The target was the uncharacterized protein YjdB from Bacillus subtilis.

Target sequence: HEINSTPTEVKNISISPTHVIKIQDYNLPLKVGETYSVKNNSATRYWTDNQKVAEVDQNGLVTAKSKGKATITLFKGTAVFGKVYVTVY

Starting minibinder: MTLRELKDAILKDLRDLAAEYIAEAGEEKEEAKEVFSELVEESIGNFRDSADDYIKGGENEGLSEDEAKALMAEFEEKANQIKEDFKAALQ

Computed backbone of the complex, before any changes:
């Protein structure tokens, strides 16, 4: 390899998507009206695919609204950091 | 947060990250282009996954499957534009 470029400074691009450490996804059974915190200090955003079943706020607090299933996605920047599979009964 | 709001939030994050990479690229412009392109490609896949969850998950705030697919297409178009603008800024 003839190229003598300086090594890539990972810290200049410290949040490479190929190096994001993910949490293990898990199942979360909740009764209607229960709350549960899925907060993780590394997560920057929380999103629910089914707000009618389970809501999540910007701090990671999940509120079970009605029976059904919802998936909570935790993001770290633009990368998926983990998922929580909520079943509300 | 709705799927549309998630789309806008992730696109904003990509724009902010592009600005950070431009400010910090220094002499390693070609490497920065490659890494940011990979980030964009991963973000497209991640948003598609969220949209697929939404479509499968059902009755969330009235978006149809066609509307969710339109958001996926919009995301991909805008994310690729951010990628191309980033590469042009580092020329």
């Amino acid at each position: 390899h003839e190229i003598n470029s300086t090594p890539t400074e990972v810290k200049n691009i410290s949040i490479s998507p190929t190096h994001v450490i993910k949490i293990q996804d898990y199942n979360l059974p909740l009764k209607v009206g229960e709350t549960y915190s899925v907060k993780n200090n590394s997560a920057t955003r929380y999103w629910t695919d089914n707000q009618k079943v389970a809501e999540v706020d910007q701090n990671g607090l999940v509120t079970a609204k009605s029976k059904g299933k919802a998936t909570i996605t935790l993001f770290k920047g633009t990368a998926v950091f983990g998922k929580v599979y909520v079943t509300v009964y | 947060m709705t799927l549309r709001e998630l789309k806008d939030a992730i696109l904003k994050d990509l724009r902010d990250l592009a600005a950070e990479y431009i400010a910090e690229a220094g002499e390693e412009k070609e490497e920065a282009k490659e890494v940011f392109s990979e980030l964009v490609e991963e973000s497209i896949g991640n948003f598609r996954d969220s949209a697929d969850d939404y479509i499968k998950g059902g009755e969330n705030e009235g978006l149809s499957e066609d509307e969710a697919k339109a958001l996926m297409a919009e995301f991909e178009e805008k994310a690729n534009q951010i990628k191309e603008d980033f590469k042009a800024a580092l020329q």

All structures and binding effects were computed, and none was measured.

The first mutant, E38I, was predicted to bind about as well as the starting design. Position 38, on binder helix 2, only grazed target T18, whether it held glutamate or isoleucine, so the hydrophobic side chain presumably had little to bury. Elsewhere, binder Y21 gained packing against target I15 and P17 and a hydrogen bond to the I15 backbone, without evident benefit. The edit was not kept.

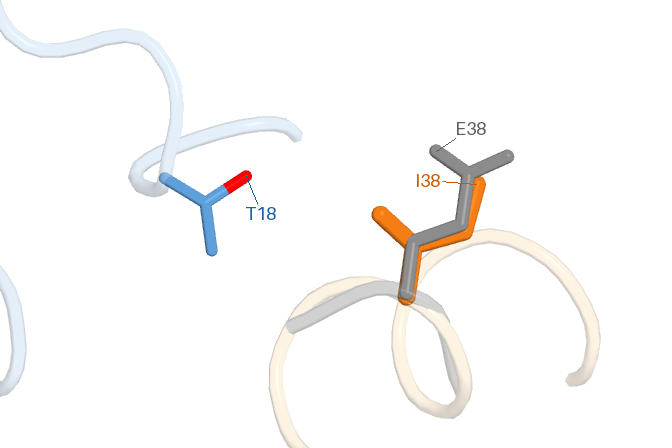
E38I beside target T18, with the old side chain in gray, the new one in orange and target residues in blue. Each close-up shows one of several predicted models, with close polar atoms joined by dashes; the text goes by what most predictions agree on, which may be fewer bonds.

Per the model, binding after E42Y and N60M moved downward from the starting design. Binder E42, on helix 2, had brushed target P17, T18 and A79, while the loop residue N60 had no stable contact. The mutant could not be placed reliably on the target, so its contacts offered no explanation and neither edit could be singled out. Both were dropped.

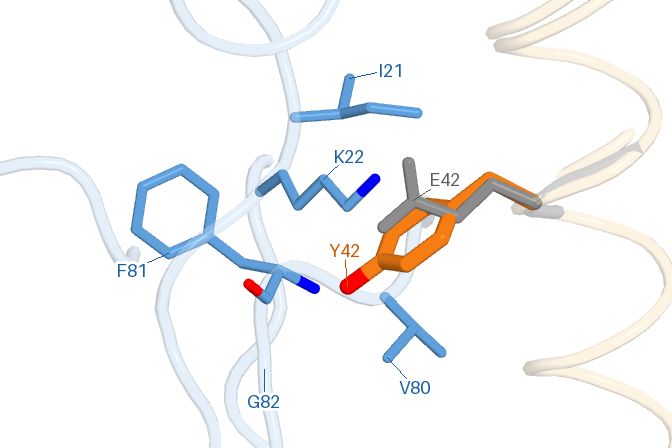
E42Y with target I21, K22, V80, F81 and G82, the old binder superimposed on the new pose.

L17Q: no real change in predicted binding. Neither leucine nor glutamine at this helix 1 position held a lasting contact with the target, which may be why a polar side chain was tolerated. Binder D13 picked up contact with target G77, and binder Y21 with target I15 and P17, but the starting design remained the best so far.

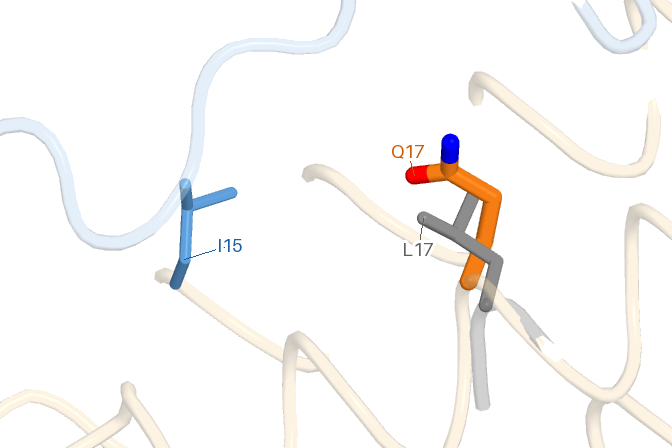
L17Q shown with target I15.

Relative to the best design so far, the mutant with I10L and D53M was predicted to bind better. On helix 1, binder L10 lay against target F75 and T78, just as isoleucine had. On helix 2, binder D53 had formed a salt bridge with target K83 but also sat close to the like charge of target D49. Methionine gave up the salt bridge and packed against target D49, T71 and K83, and binder S43 gained packing against target T78. Relief of charge repulsion, together with the reach of a longer nonpolar side chain, was a plausible explanation, although neither edit was tested alone. Both were carried forward.

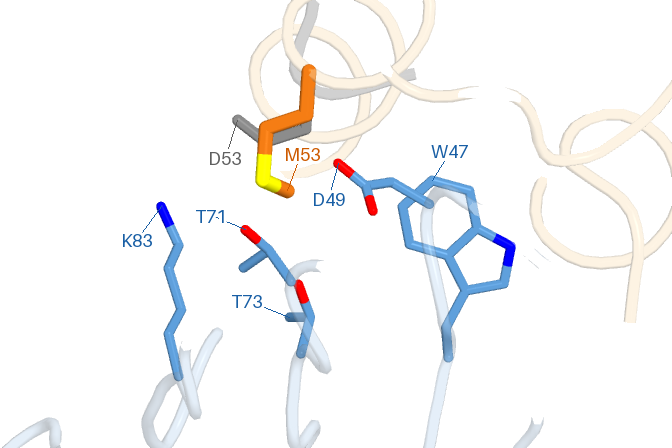
D53M among target W47, D49, T71, T73 and K83.

After G58N, modelled binding rose above that of the best design so far. The glycine, on binder helix 2, had lightly touched target N50, and the asparagine made no persistent contact, so the contacts did not explain the gain. Replacing a flexible glycine may have steadied this end of the helix. G58N was kept alongside I10L and D53M.

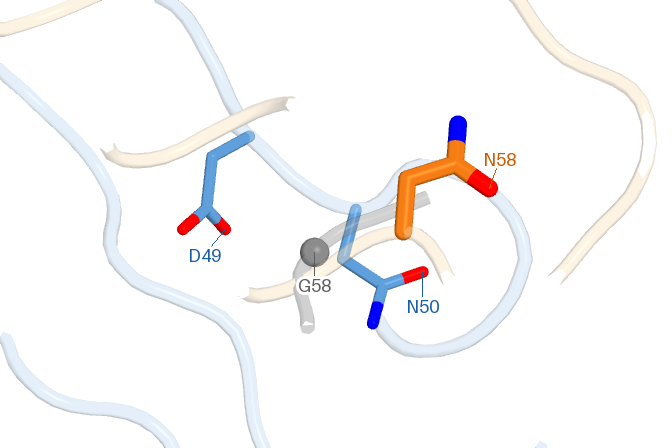
G58N shown with target D49 and N50.

E38T with N46I: a much worse binder, by prediction. Binder N46, on helix 2, had hydrogen-bonded to the backbone of target T78 and rested against target V80, whereas binder E38 had only skimmed target T18. No dependable pose emerged for the mutant. An isoleucine side chain cannot make that hydrogen bond, and both new residues are beta-branched, which tends to suit helices poorly. Either effect could have contributed, and the pair was discarded.

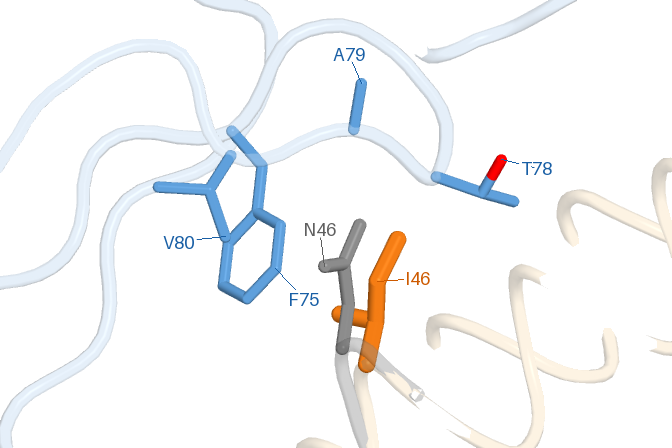
N46I with target F75, T78, A79 and V80.

Compared with the best design so far, E28L was expected to bind worse. The glutamate, in a binder loop, had no regular partner on the target, and the leucine reached target E9. Binder E24 gained a backbone hydrogen bond to target N12, and binder V35 and E42 met target S16 and T18, respectively. However, the backbone hydrogen bond from binder G57 to target N50 was lost. The added contacts may have been worth less than that bond or the loop's charged residue. The edit was not kept.

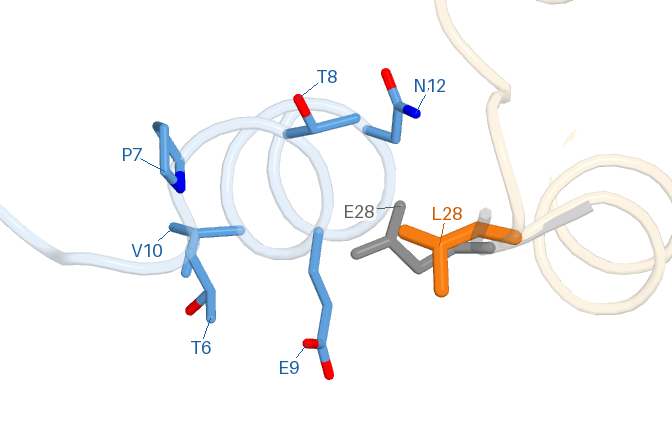
E28L with target T6, P7, T8, E9, V10 and N12.

Per the model, binding after A9W and L14N fell far below that of the best design so far. Both positions lay on binder helix 1, where A9 had packed against target R45 and L14 had just reached target T78. The mutant's placement was too uncertain to read contacts from. Tryptophan may have been too bulky beside R45, or asparagine may have weakened the helix and its hydrophobic packing. Neither edit was retained.

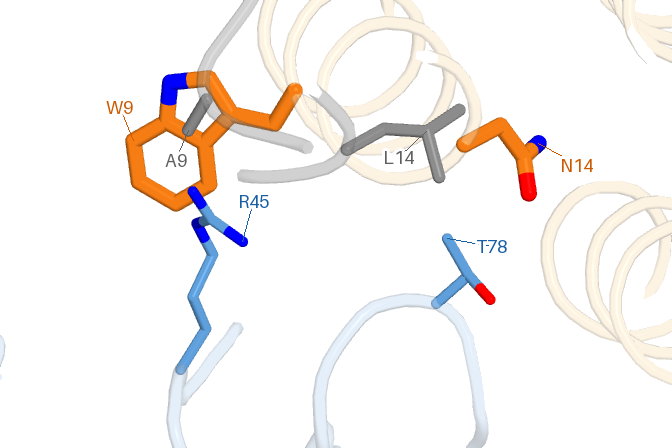
A9W and L14N with target R45 and T78.

E24L with E28V: a worse predicted binder. Neither binder E24, on helix 1, nor E28, in the loop, had engaged the target consistently. In the mutant, L24 lay against target I15, and V28 against target E9 and I13. Binder E31 also hydrogen-bonded to target H1 and touched target I3, while binder A32 met target I15. These gains did not account for the decline, though removing two surface charges may have carried a cost. The best design so far stayed unchanged.

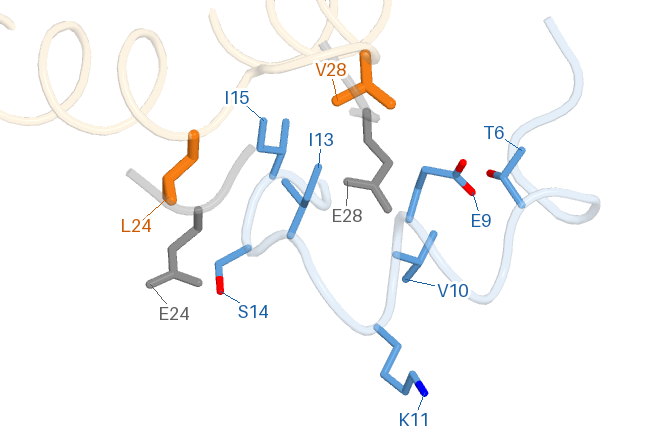
E28V and E24L with target T6, E9, V10, K11, I13, S14 and I15.

Relative to the best design so far, L10Q was predicted to bind about the same. Glutamine at this helix 1 position kept the contact with target T78 but lost the one with target F75. Meanwhile, binder D13 met target G77, and binder Y21 gained a hydrogen bond to the backbone of target I15 and packing against target P17. Either these contacts compensated, or position 10 contributed little through F75. Leucine stayed in place.

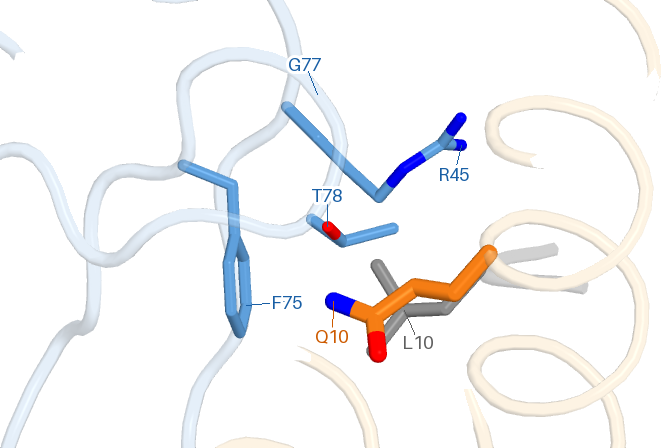
L10Q with target R45, F75, G77 and T78.

After A9D and Y21F, both on helix 1, computed binding dropped steeply from the best design so far. Binder D9 kept alanine's contact with target R45 and added a salt bridge to it. Binder Y21 had packed against target I15 and hydrogen-bonded to the backbone of target S16, but phenylalanine, which lacks the hydroxyl, held no stable contact. Binder L10 also lost target T78.

The mutant did gain a salt bridge from binder E24 to target K11, and contacts from binder D13 and E42 to target G77 and T18, respectively. The tyrosine hydroxyl may have been an anchor that these could not replace, although aspartate could also have destabilized the helix. Both edits were dropped.

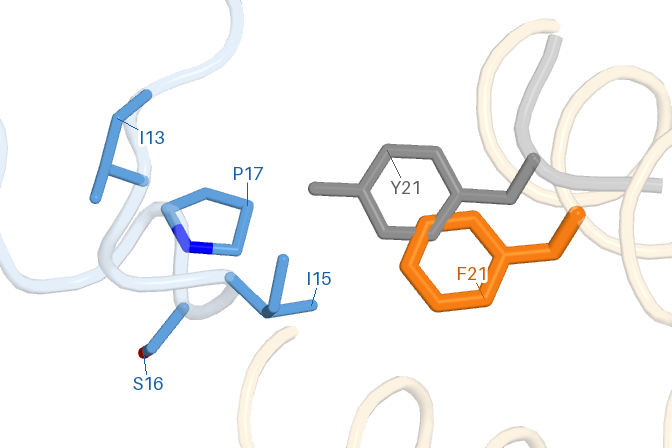
Y21F with target I13, I15, S16 and P17.

E28I with Y54I: a worse binder in the model. The loop position, previously free of the target, now touched target V10 and I15. On helix 2, binder I54 kept tyrosine's partners, target W47 and D49, but without an aromatic ring. The pose shifted, bringing binder E20 against target I13 and binder Y21 against target S14, with a hydrogen bond to its backbone. Binder G57 lost its hydrogen bond to target N50, as it had with E28L. The result resembled those of the other hydrophobic edits at position 28, but Y54I may have shared the blame. Neither was kept.

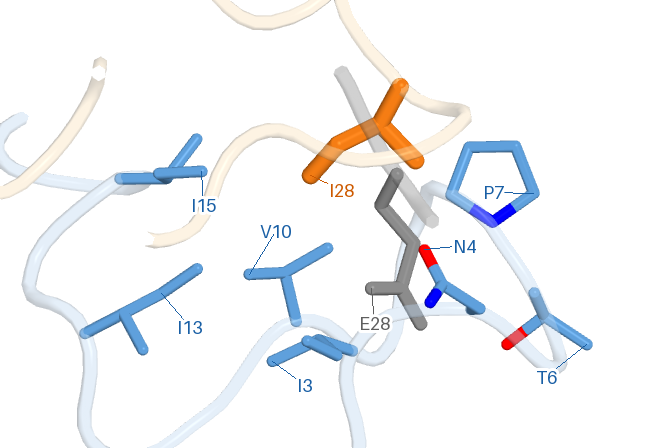
E28I with target I3, N4, T6, P7, V10, I13 and I15.

Against the best design so far, the mutant with S50A and G57A was predicted to bind far better. Binder A50 rested on target W47, as serine had. Binder A57 exchanged glycine's backbone hydrogen bond to target N50 for packing against target D49 and N50. Alanine favors a helix more than either serine or glycine, so the pair may have stiffened helix 2 while offering small nonpolar surfaces to the target. Their separate contributions were unknown, and both were carried forward.

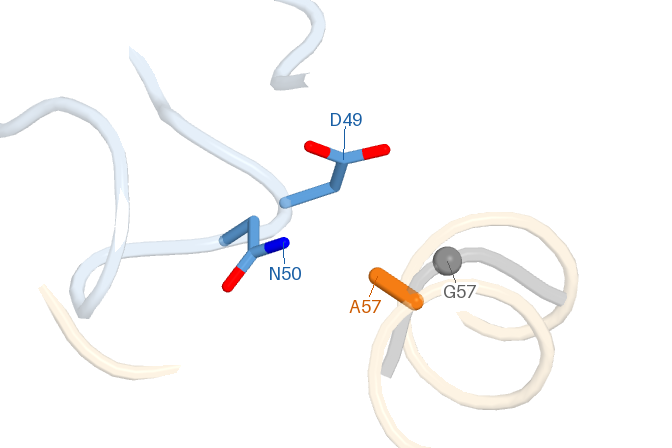
G57A beside target D49 and N50.

Per the model, binding after S43A and N60S moved neither clearly up nor down from the best design so far. On helix 2, binder A43 still touched target T78 but lost serine's hydrogen bond to it. Loop position 60 had no settled contact before or after. The binder shifted, bringing its M1 against target R45 and its L17 and E20 against target I15. The hydrogen bond thus appeared dispensable, or was offset by the new packing. The edits were not adopted.

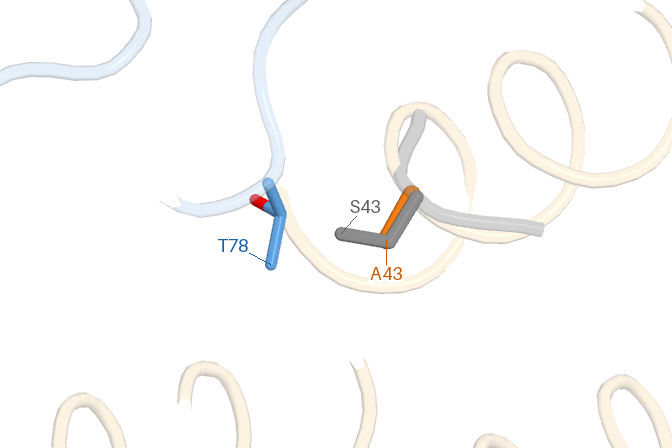
S43A beside target T78.

The best design overall carried I10L, S50A, D53M, G57A and G58N. It was predicted to bind far better than the starting design, through a confidently modelled interface in which binder N58 now hydrogen-bonded to target K52.

Final minibinder: MTLRELKDALLKDLRDLAAEYIAEAGEEKEEAKEVFSELVEESIGNFRDAADMYIKANENEGLSEDEAKALMAEFEEKANQIKEDFKAALQ

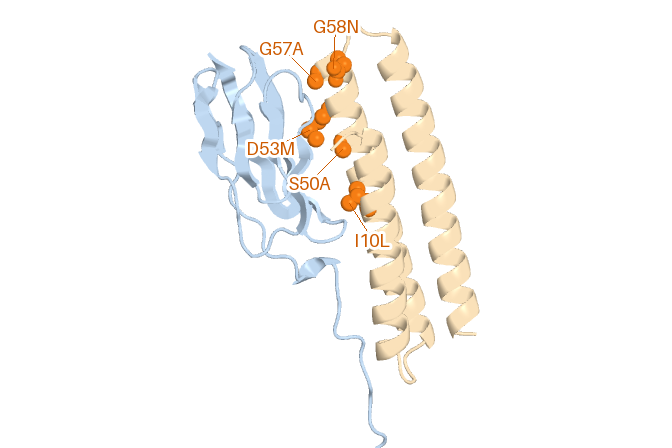
The whole final complex, with the target in pale blue, the binder in pale orange and the side chains that differ from the start as orange spheres.

The predictions favored a binder that covered target W47 and F75 with nonpolar and aromatic side chains. Binder M1, L3, L6, A50 and Y54 gathered around W47, while L6 and L10 reached F75. Polar contacts flanked this patch, with the acidic binder D13 paired to target R45 and the amide of binder N46 bonded to the backbone of target T78. The improved mutants all had edits in the later part of helix 2. They favored alanine at 50 and 57 as a pair, asparagine over glycine at 58, and, in company with I10L, an uncharged methionine at 53 beside target D49. Binder positions 10, 17, 38 and 43 showed some latitude.

The predictions argued against hydrophobic residues at binder position 28, even though these added contacts near the target's N-terminus. They also favored keeping a small A9, a nonpolar L14 and the hydrogen-bonding Y21 and N46, and less strongly E42 and Y54, with the caveat that each of these was changed only as part of a pair.